# Substitutions in a minibinder against a 3-hydroxyanthranilate 3,4-dioxygenase-like protein

The target is a 3-hydroxyanthranilate 3,4-dioxygenase-like protein, or possibly one domain of it, from jawed vertebrates. Its site combines aromatic and aliphatic side chains on strands with neighboring loops and a helix.

Target sequence: ELLKETPFPLNSTTVMEPFSFQGWLSDHRGEIKQKKSLSMFGDNFETEVIAYGPGTTEKSKKNSDIWIWQLEGTSTVTMDGKTLTLSAGDSLLVRAQSMYCWKRAEECVALCIAQDPKRKQPYT

Starting binder, 87 residues: SNETPAERERRVRRIVDELAYLVVQGRLAEAKRVARREVAEMDKASLQAMVMLLLDRTPQYKKTGFGNDFARLIRIVPYAIDDVQRQ

The binder engages mainly through helices 3 and 4. All structures and changes in binding here come from computation, not measurement. Each trial modifies the current lead, initially the starting binder, and is compared with it. Substitutions always name binder residues.

Trial 1. p.Leu55Val + p.Thr64Met likely disfavors complex formation. In helix 3, Leu55 fills a hydrophobic patch of target Phe21, Met40, Val49 and Leu111, whereas the shorter valine reaches only the first two. The loop methionine meets target Pro9, and the pose shifts. Poorer filling may explain the setback, though neither substitution is tested alone.

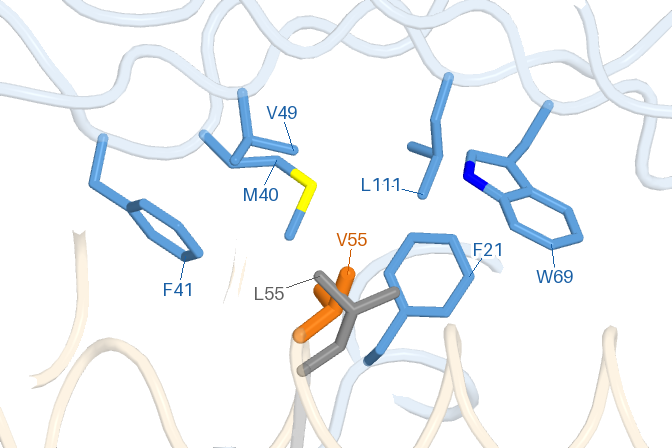
p.Leu55Val near target Phe21, Met40, Val49 and Leu111, with the old side chain gray, the new one orange and target residues blue. Here and below, any dashes link polar atoms that lie close in one sampled model; the description keeps to bonds found in a majority of the models.

Trial 2. In this model, p.Tyr21Glu + p.Leu55Phe + p.Asp56Lys appears to leave the binder far worse at binding. No reliable pose emerges, so new contacts cannot be read. Beforehand, Tyr21 rests on target Leu3 and Asp56 hydrogen-bonds to the backbone of target Phe21. Losing that acceptor or crowding the patch at binder position 55 could each contribute.

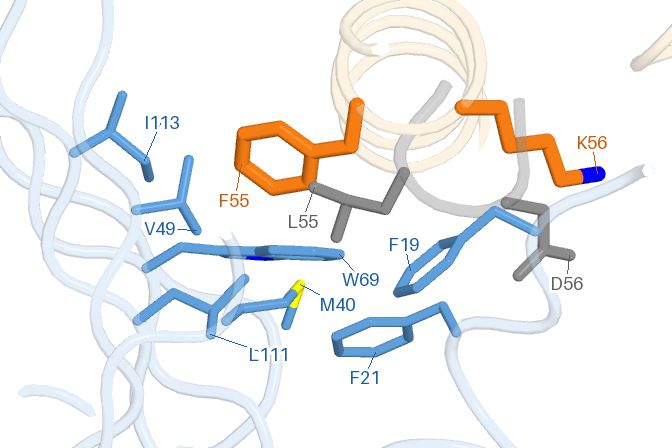
p.Leu55Phe and p.Asp56Lys near target Phe19, Phe21, Met40 and Val49.

Trial 3. p.Gln48Asn + p.Pro78Leu probably tightens binding, and becomes the current lead. Asn48 keeps glutamine's contact with target Trp69 and adds a hydrogen bond to it. In helix 4, Leu78 retains target Trp67, reaches Ile113 and makes a backbone hydrogen bond to Trp67. Leucine also restores the backbone NH that proline lacks, which may steady the helix. Either substitution could be responsible.

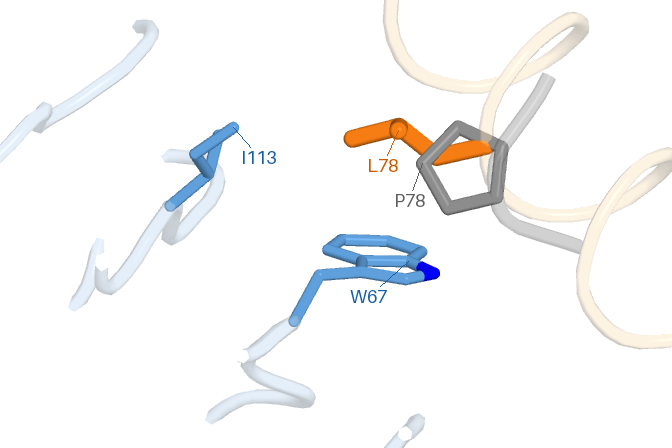
p.Pro78Leu beside target Trp67 and Ile113.

Trial 4. With p.Asn48Val, the prediction is worse than for the current lead. Valine still lies against target Trp69 but has no side-chain group for hydrogen bonding. This single substitution suggests that a polar amide suits the position better than a small, branched hydrocarbon.

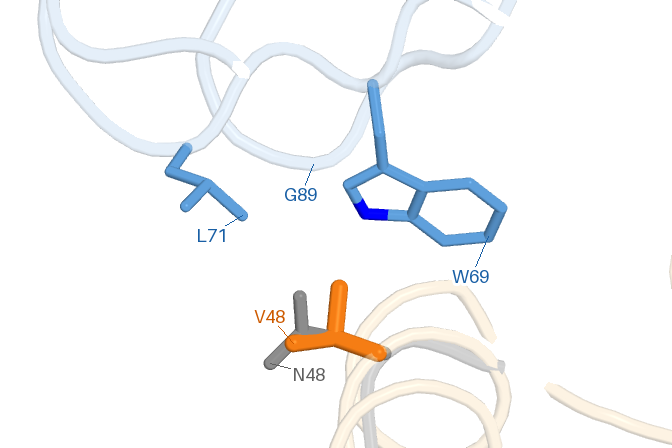
p.Asn48Val near target Trp69, Leu71 and Gly89.

Trial 5. p.Val24Ile + p.Leu78Arg likely disfavors complex formation strongly. Isoleucine in helix 1 touches target Phe8 just as valine does. Arg78 keeps target Trp67 but trades Ile113 for Leu93, and the hydrogen bonds from binder positions 78 and 48 disappear. A charge among hydrophobic side chains is the more plausible culprit.

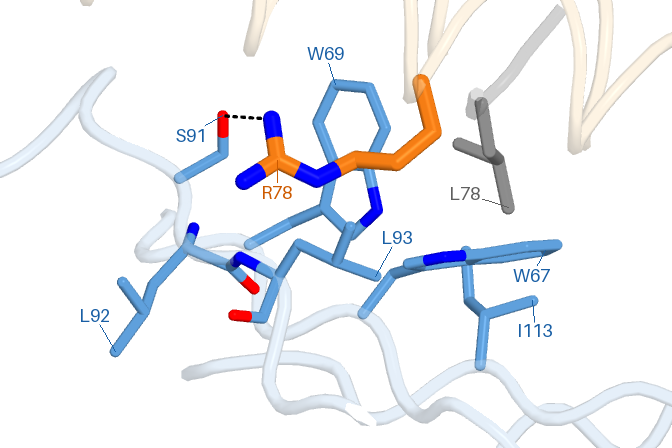
p.Leu78Arg among target Trp67, Trp69, Leu93 and Ile113.

Trial 6. In this model, p.Phe66Tyr appears to improve binding, and it is carried forward. The helix 4 ring stays on target Phe8 and exchanges Pro9 for Leu10. Elsewhere, binder Asp17 gains target Asn11 and binder Phe70 gains target Phe45. No hydrogen bond appears for the new hydroxyl, so the benefit may come from subtly different packing.

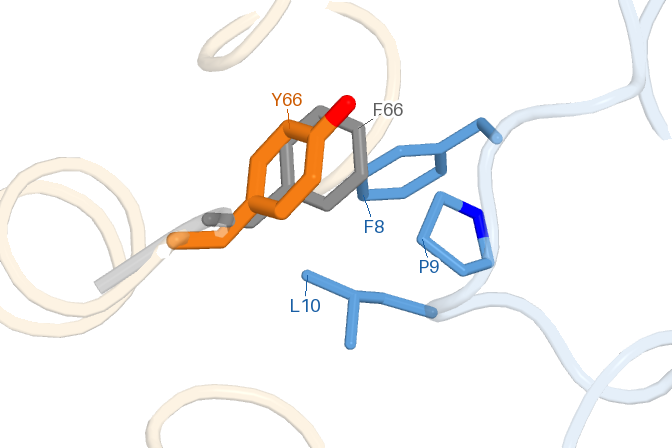
p.Phe66Tyr against target Phe8, Pro9 and Leu10.

Trial 7. p.Asp17Asn + p.Ile74Val + p.Asp82Glu probably leaves binding much weaker. Asp17, in helix 1, hydrogen-bonds to the side chain and backbone of target Ser12, while asparagine holds no lasting contact. Position 74 stays marginal, and Glu82 keeps target Leu93. The lost hydrogen bonds are one candidate cause, alongside binder Leu78 losing target Ile113.

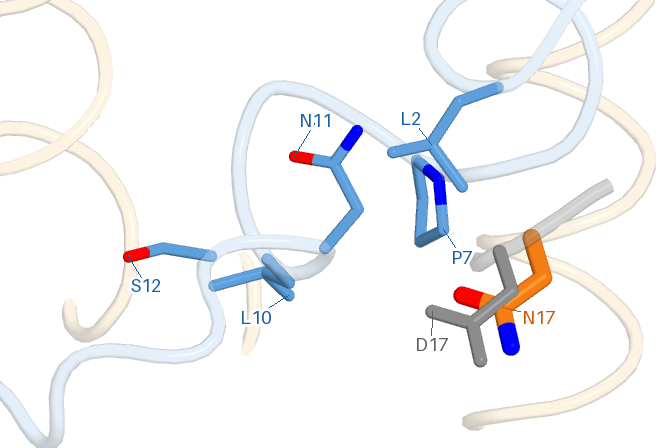
p.Asp17Asn near target Leu10, Asn11 and Ser12.

Trial 8. p.Tyr61Leu + p.Tyr66Leu is predicted to fare worse than the current lead. Both tyrosines contact target Leu10, and Tyr66 also covers Phe8. The leucines abandon Leu10: Leu61 meets target Phe8 and Pro9, and Leu66 only Pro9. Flat rings may cover this loop better.

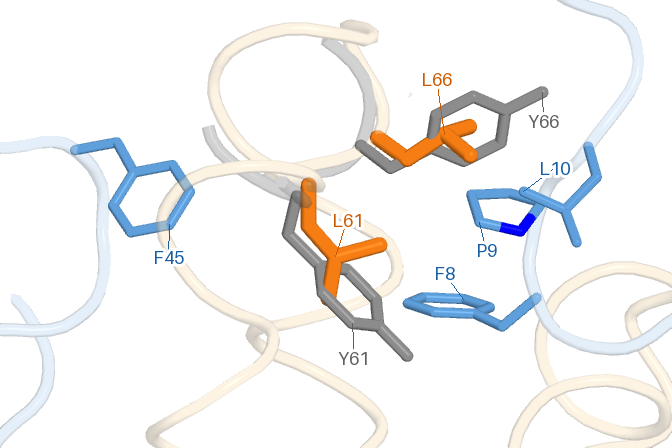
p.Tyr61Leu and p.Tyr66Leu near target Phe8, Pro9 and Leu10.

Trial 9. p.Pro59Gln likely disfavors complex formation by a wide margin. Late in helix 3, proline touches both target Phe19 and Phe41, while glutamine keeps only Phe41. Binder Asp17 and Asn68 also lose contacts. With these neighbors, the flexible polar chain seems a poor replacement for a compact ring.

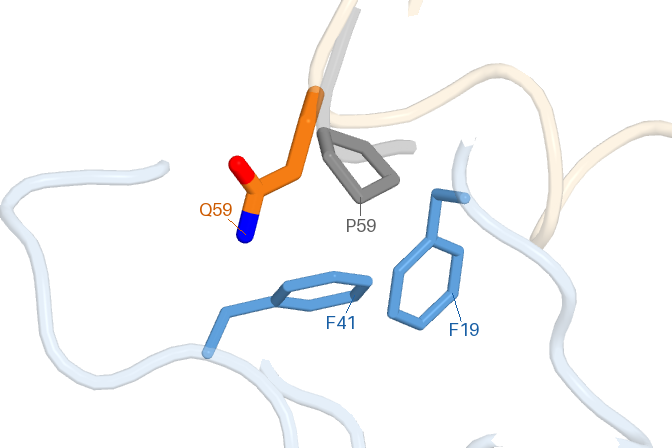
p.Pro59Gln beside target Phe19 and Phe41.

Trial 10. In this model, p.Asp82Lys appears to leave the binder far worse at binding. The helix 4 lysine keeps target Leu93 and adds Trp67, but brings a positive charge close to target Arg95. Repulsion plausibly outweighs the extra packing.

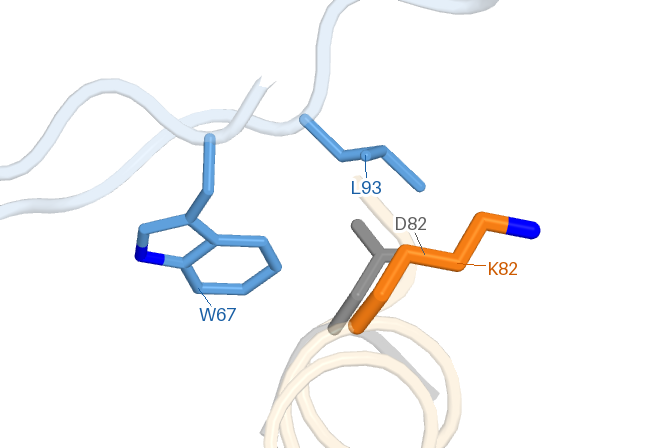
p.Asp82Lys beside target Trp67 and Leu93.

Trial 11. p.Glu18Arg + p.Leu55Glu + p.Ile74Met probably weakens binding severely. The complex cannot be modelled with confidence. Glu18 has no steady target contact to lose and Ile74 only glancing ones, but Leu55 sits against target Phe21 and Val49. Burying a carboxylate there would be costly, making it the main suspect.

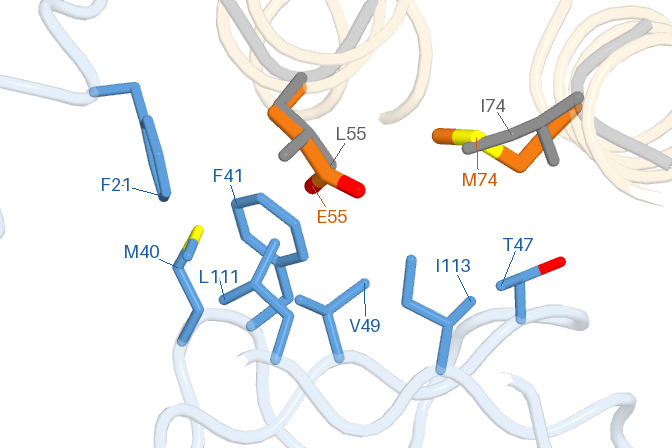
p.Leu55Glu and p.Ile74Met near target Phe21, Thr47, Val49 and Ile113.

Trial 12. For p.Leu47His + p.Ala71Val, computed binding falls below that of the current lead. Histidine, like leucine, merely grazes target Trp69. Valine presses on target Glu46, which alanine only brushes, and binder Asn68 loses that contact. Crowding is possible, but the contacts give no firm explanation.

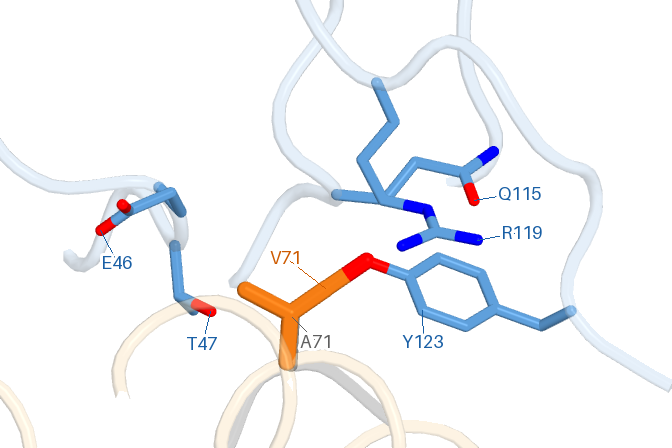
p.Ala71Val near target Glu46, Thr47 and Gln115.

Trial 13. p.Arg75Leu + p.Leu78Tyr likely disfavors complex formation strongly. Leu75 reaches target Tyr123 but cannot reproduce arginine's hydrogen bond to target Gln115. Tyr78 keeps target Trp67 and Ile113 but loses Trp69, as does the hydrogen bond from binder Asn48. Both lost polar bonds and excess bulk may matter.

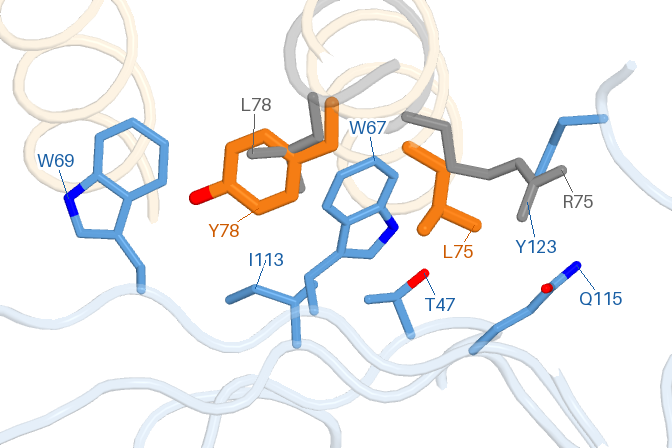
p.Arg75Leu and p.Leu78Tyr near target Trp67, Trp69, Ile113 and Gln115.

Trial 14. In this model, p.Tyr21Arg appears to leave binding about the same, and the current lead stays. Either side chain only skims target Phe8, and a few contacts with target Leu10 and Asn11 lapse at no evident cost. This helix 1 position seems peripheral.

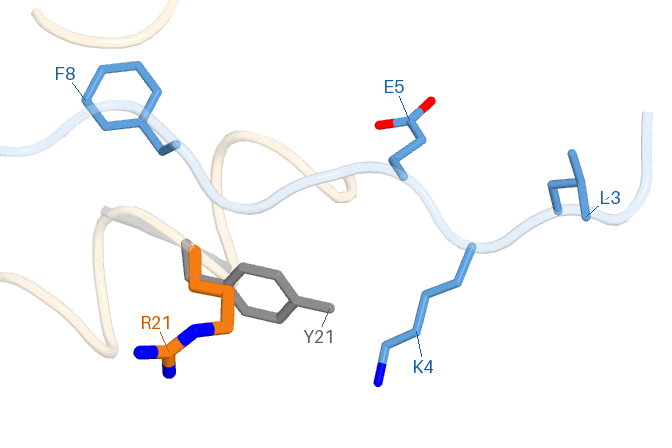
p.Tyr21Arg near target Leu3, Glu5 and Phe8.

Trial 15. p.Pro59Gln + p.Tyr61His + p.Lys63Asn probably tightens binding, and becomes the current lead. Gln59 now keeps target Phe19 rather than Phe41, which binder Leu55 picks up. His61 moves from target Leu10 to Phe8 and Met16. Asn63 replaces a salt bridge to target Glu17 with a hydrogen bond, and binder Gln60 pairs backbone to backbone with the same residue. Since p.Pro59Gln alone fares badly, its effect seems to depend on its neighbors, perhaps through a refitting of the whole segment.

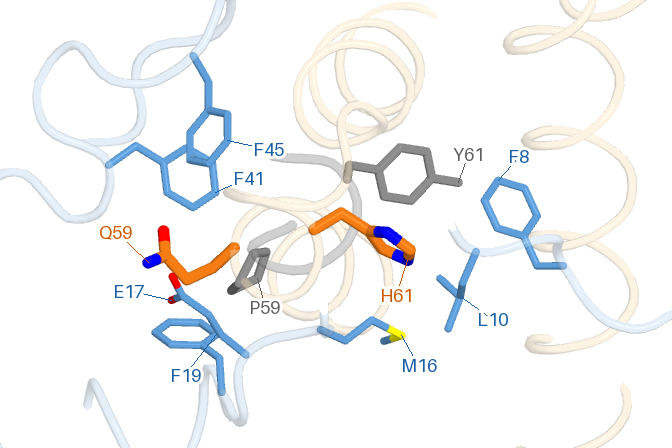
p.Pro59Gln and p.Tyr61His near target Phe8, Met16, Glu17 and Phe19.

Trial 16. p.Asn48Gln + p.Tyr66Phe gives about the same predicted binding as the current lead, which is retained. Gln48 stays on target Trp69 without the hydrogen bond, and Phe66 moves from target Phe8 to Pro9. Both are reversions, so neither that bond nor the tyrosine hydroxyl seems essential here, unless opposing effects cancel.

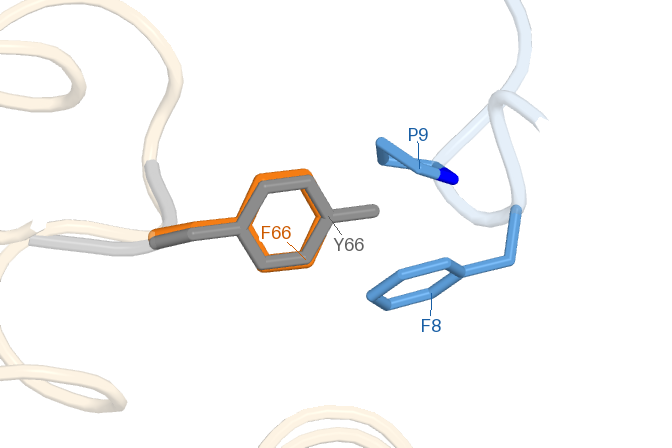
p.Tyr66Phe beside target Phe8 and Pro9.

Trial 17. p.Asp56Ala + p.Thr58Ser likely disfavors complex formation strongly. Alanine gives up the hydrogen bond to the backbone of target Phe21. Serine, lacking threonine's methyl, leaves target Phe41 and Phe45 and only grazes Asn44. Binder Leu55 also loses target Val49. Together, the trimmed side chains seem to loosen helix 3's hold.

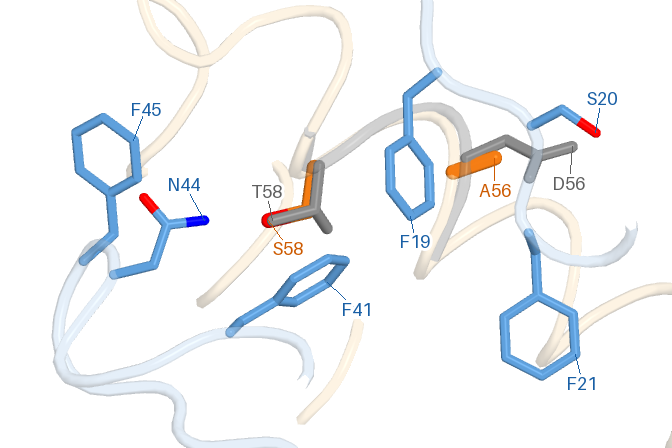
p.Asp56Ala and p.Thr58Ser near target Phe19, Phe21, Phe41 and Phe45.

The best design overall comes from trial 15 and carries p.Gln48Asn + p.Pro59Gln + p.Tyr61His + p.Lys63Asn + p.Phe66Tyr + p.Pro78Leu. It is predicted to bind far better than the starting binder, with a confidently modelled interface.

Final binder: SNETPAERERRVRRIVDELAYLVVQGRLAEAKRVARREVAEMDKASLNAMVMLLLDRTQQHKNTGYGNDFARLIRIVLYAIDDVQRQ

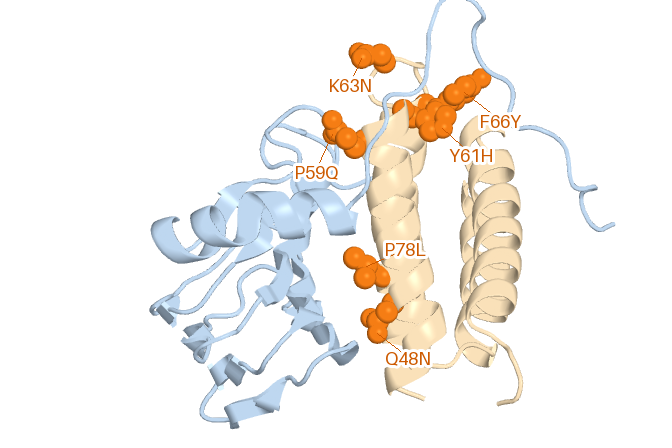
The final complex, with the target pale blue, the binder pale orange and side chains that differ from the start as orange spheres.

For this target, the predictions favor leucine at binder position 55, against target Phe21, Met40 and Val49, and at 78, against target Trp67 and Ile113. Designs that replace these leucines all fare worse, though always with other substitutions present. They also favor an aromatic ring at binder position 66 by the target's Phe8 loop, and threonine at 58 against target Phe41 and Phe45.

Around this packing, the favored binder has an amide at 48 beside target Trp69, Asp56 bonding to the backbone of target Phe21, and Arg75 by target Thr47 and Gln115. Its Gln59, His61 and Asn63 are best taken as a set along the target loop from Met16 to Phe19. The predictions argue against introducing Gln59 alone, valine at 48, charge in the hydrophobic patches, and a positive side chain at binder position 82 near target Arg95.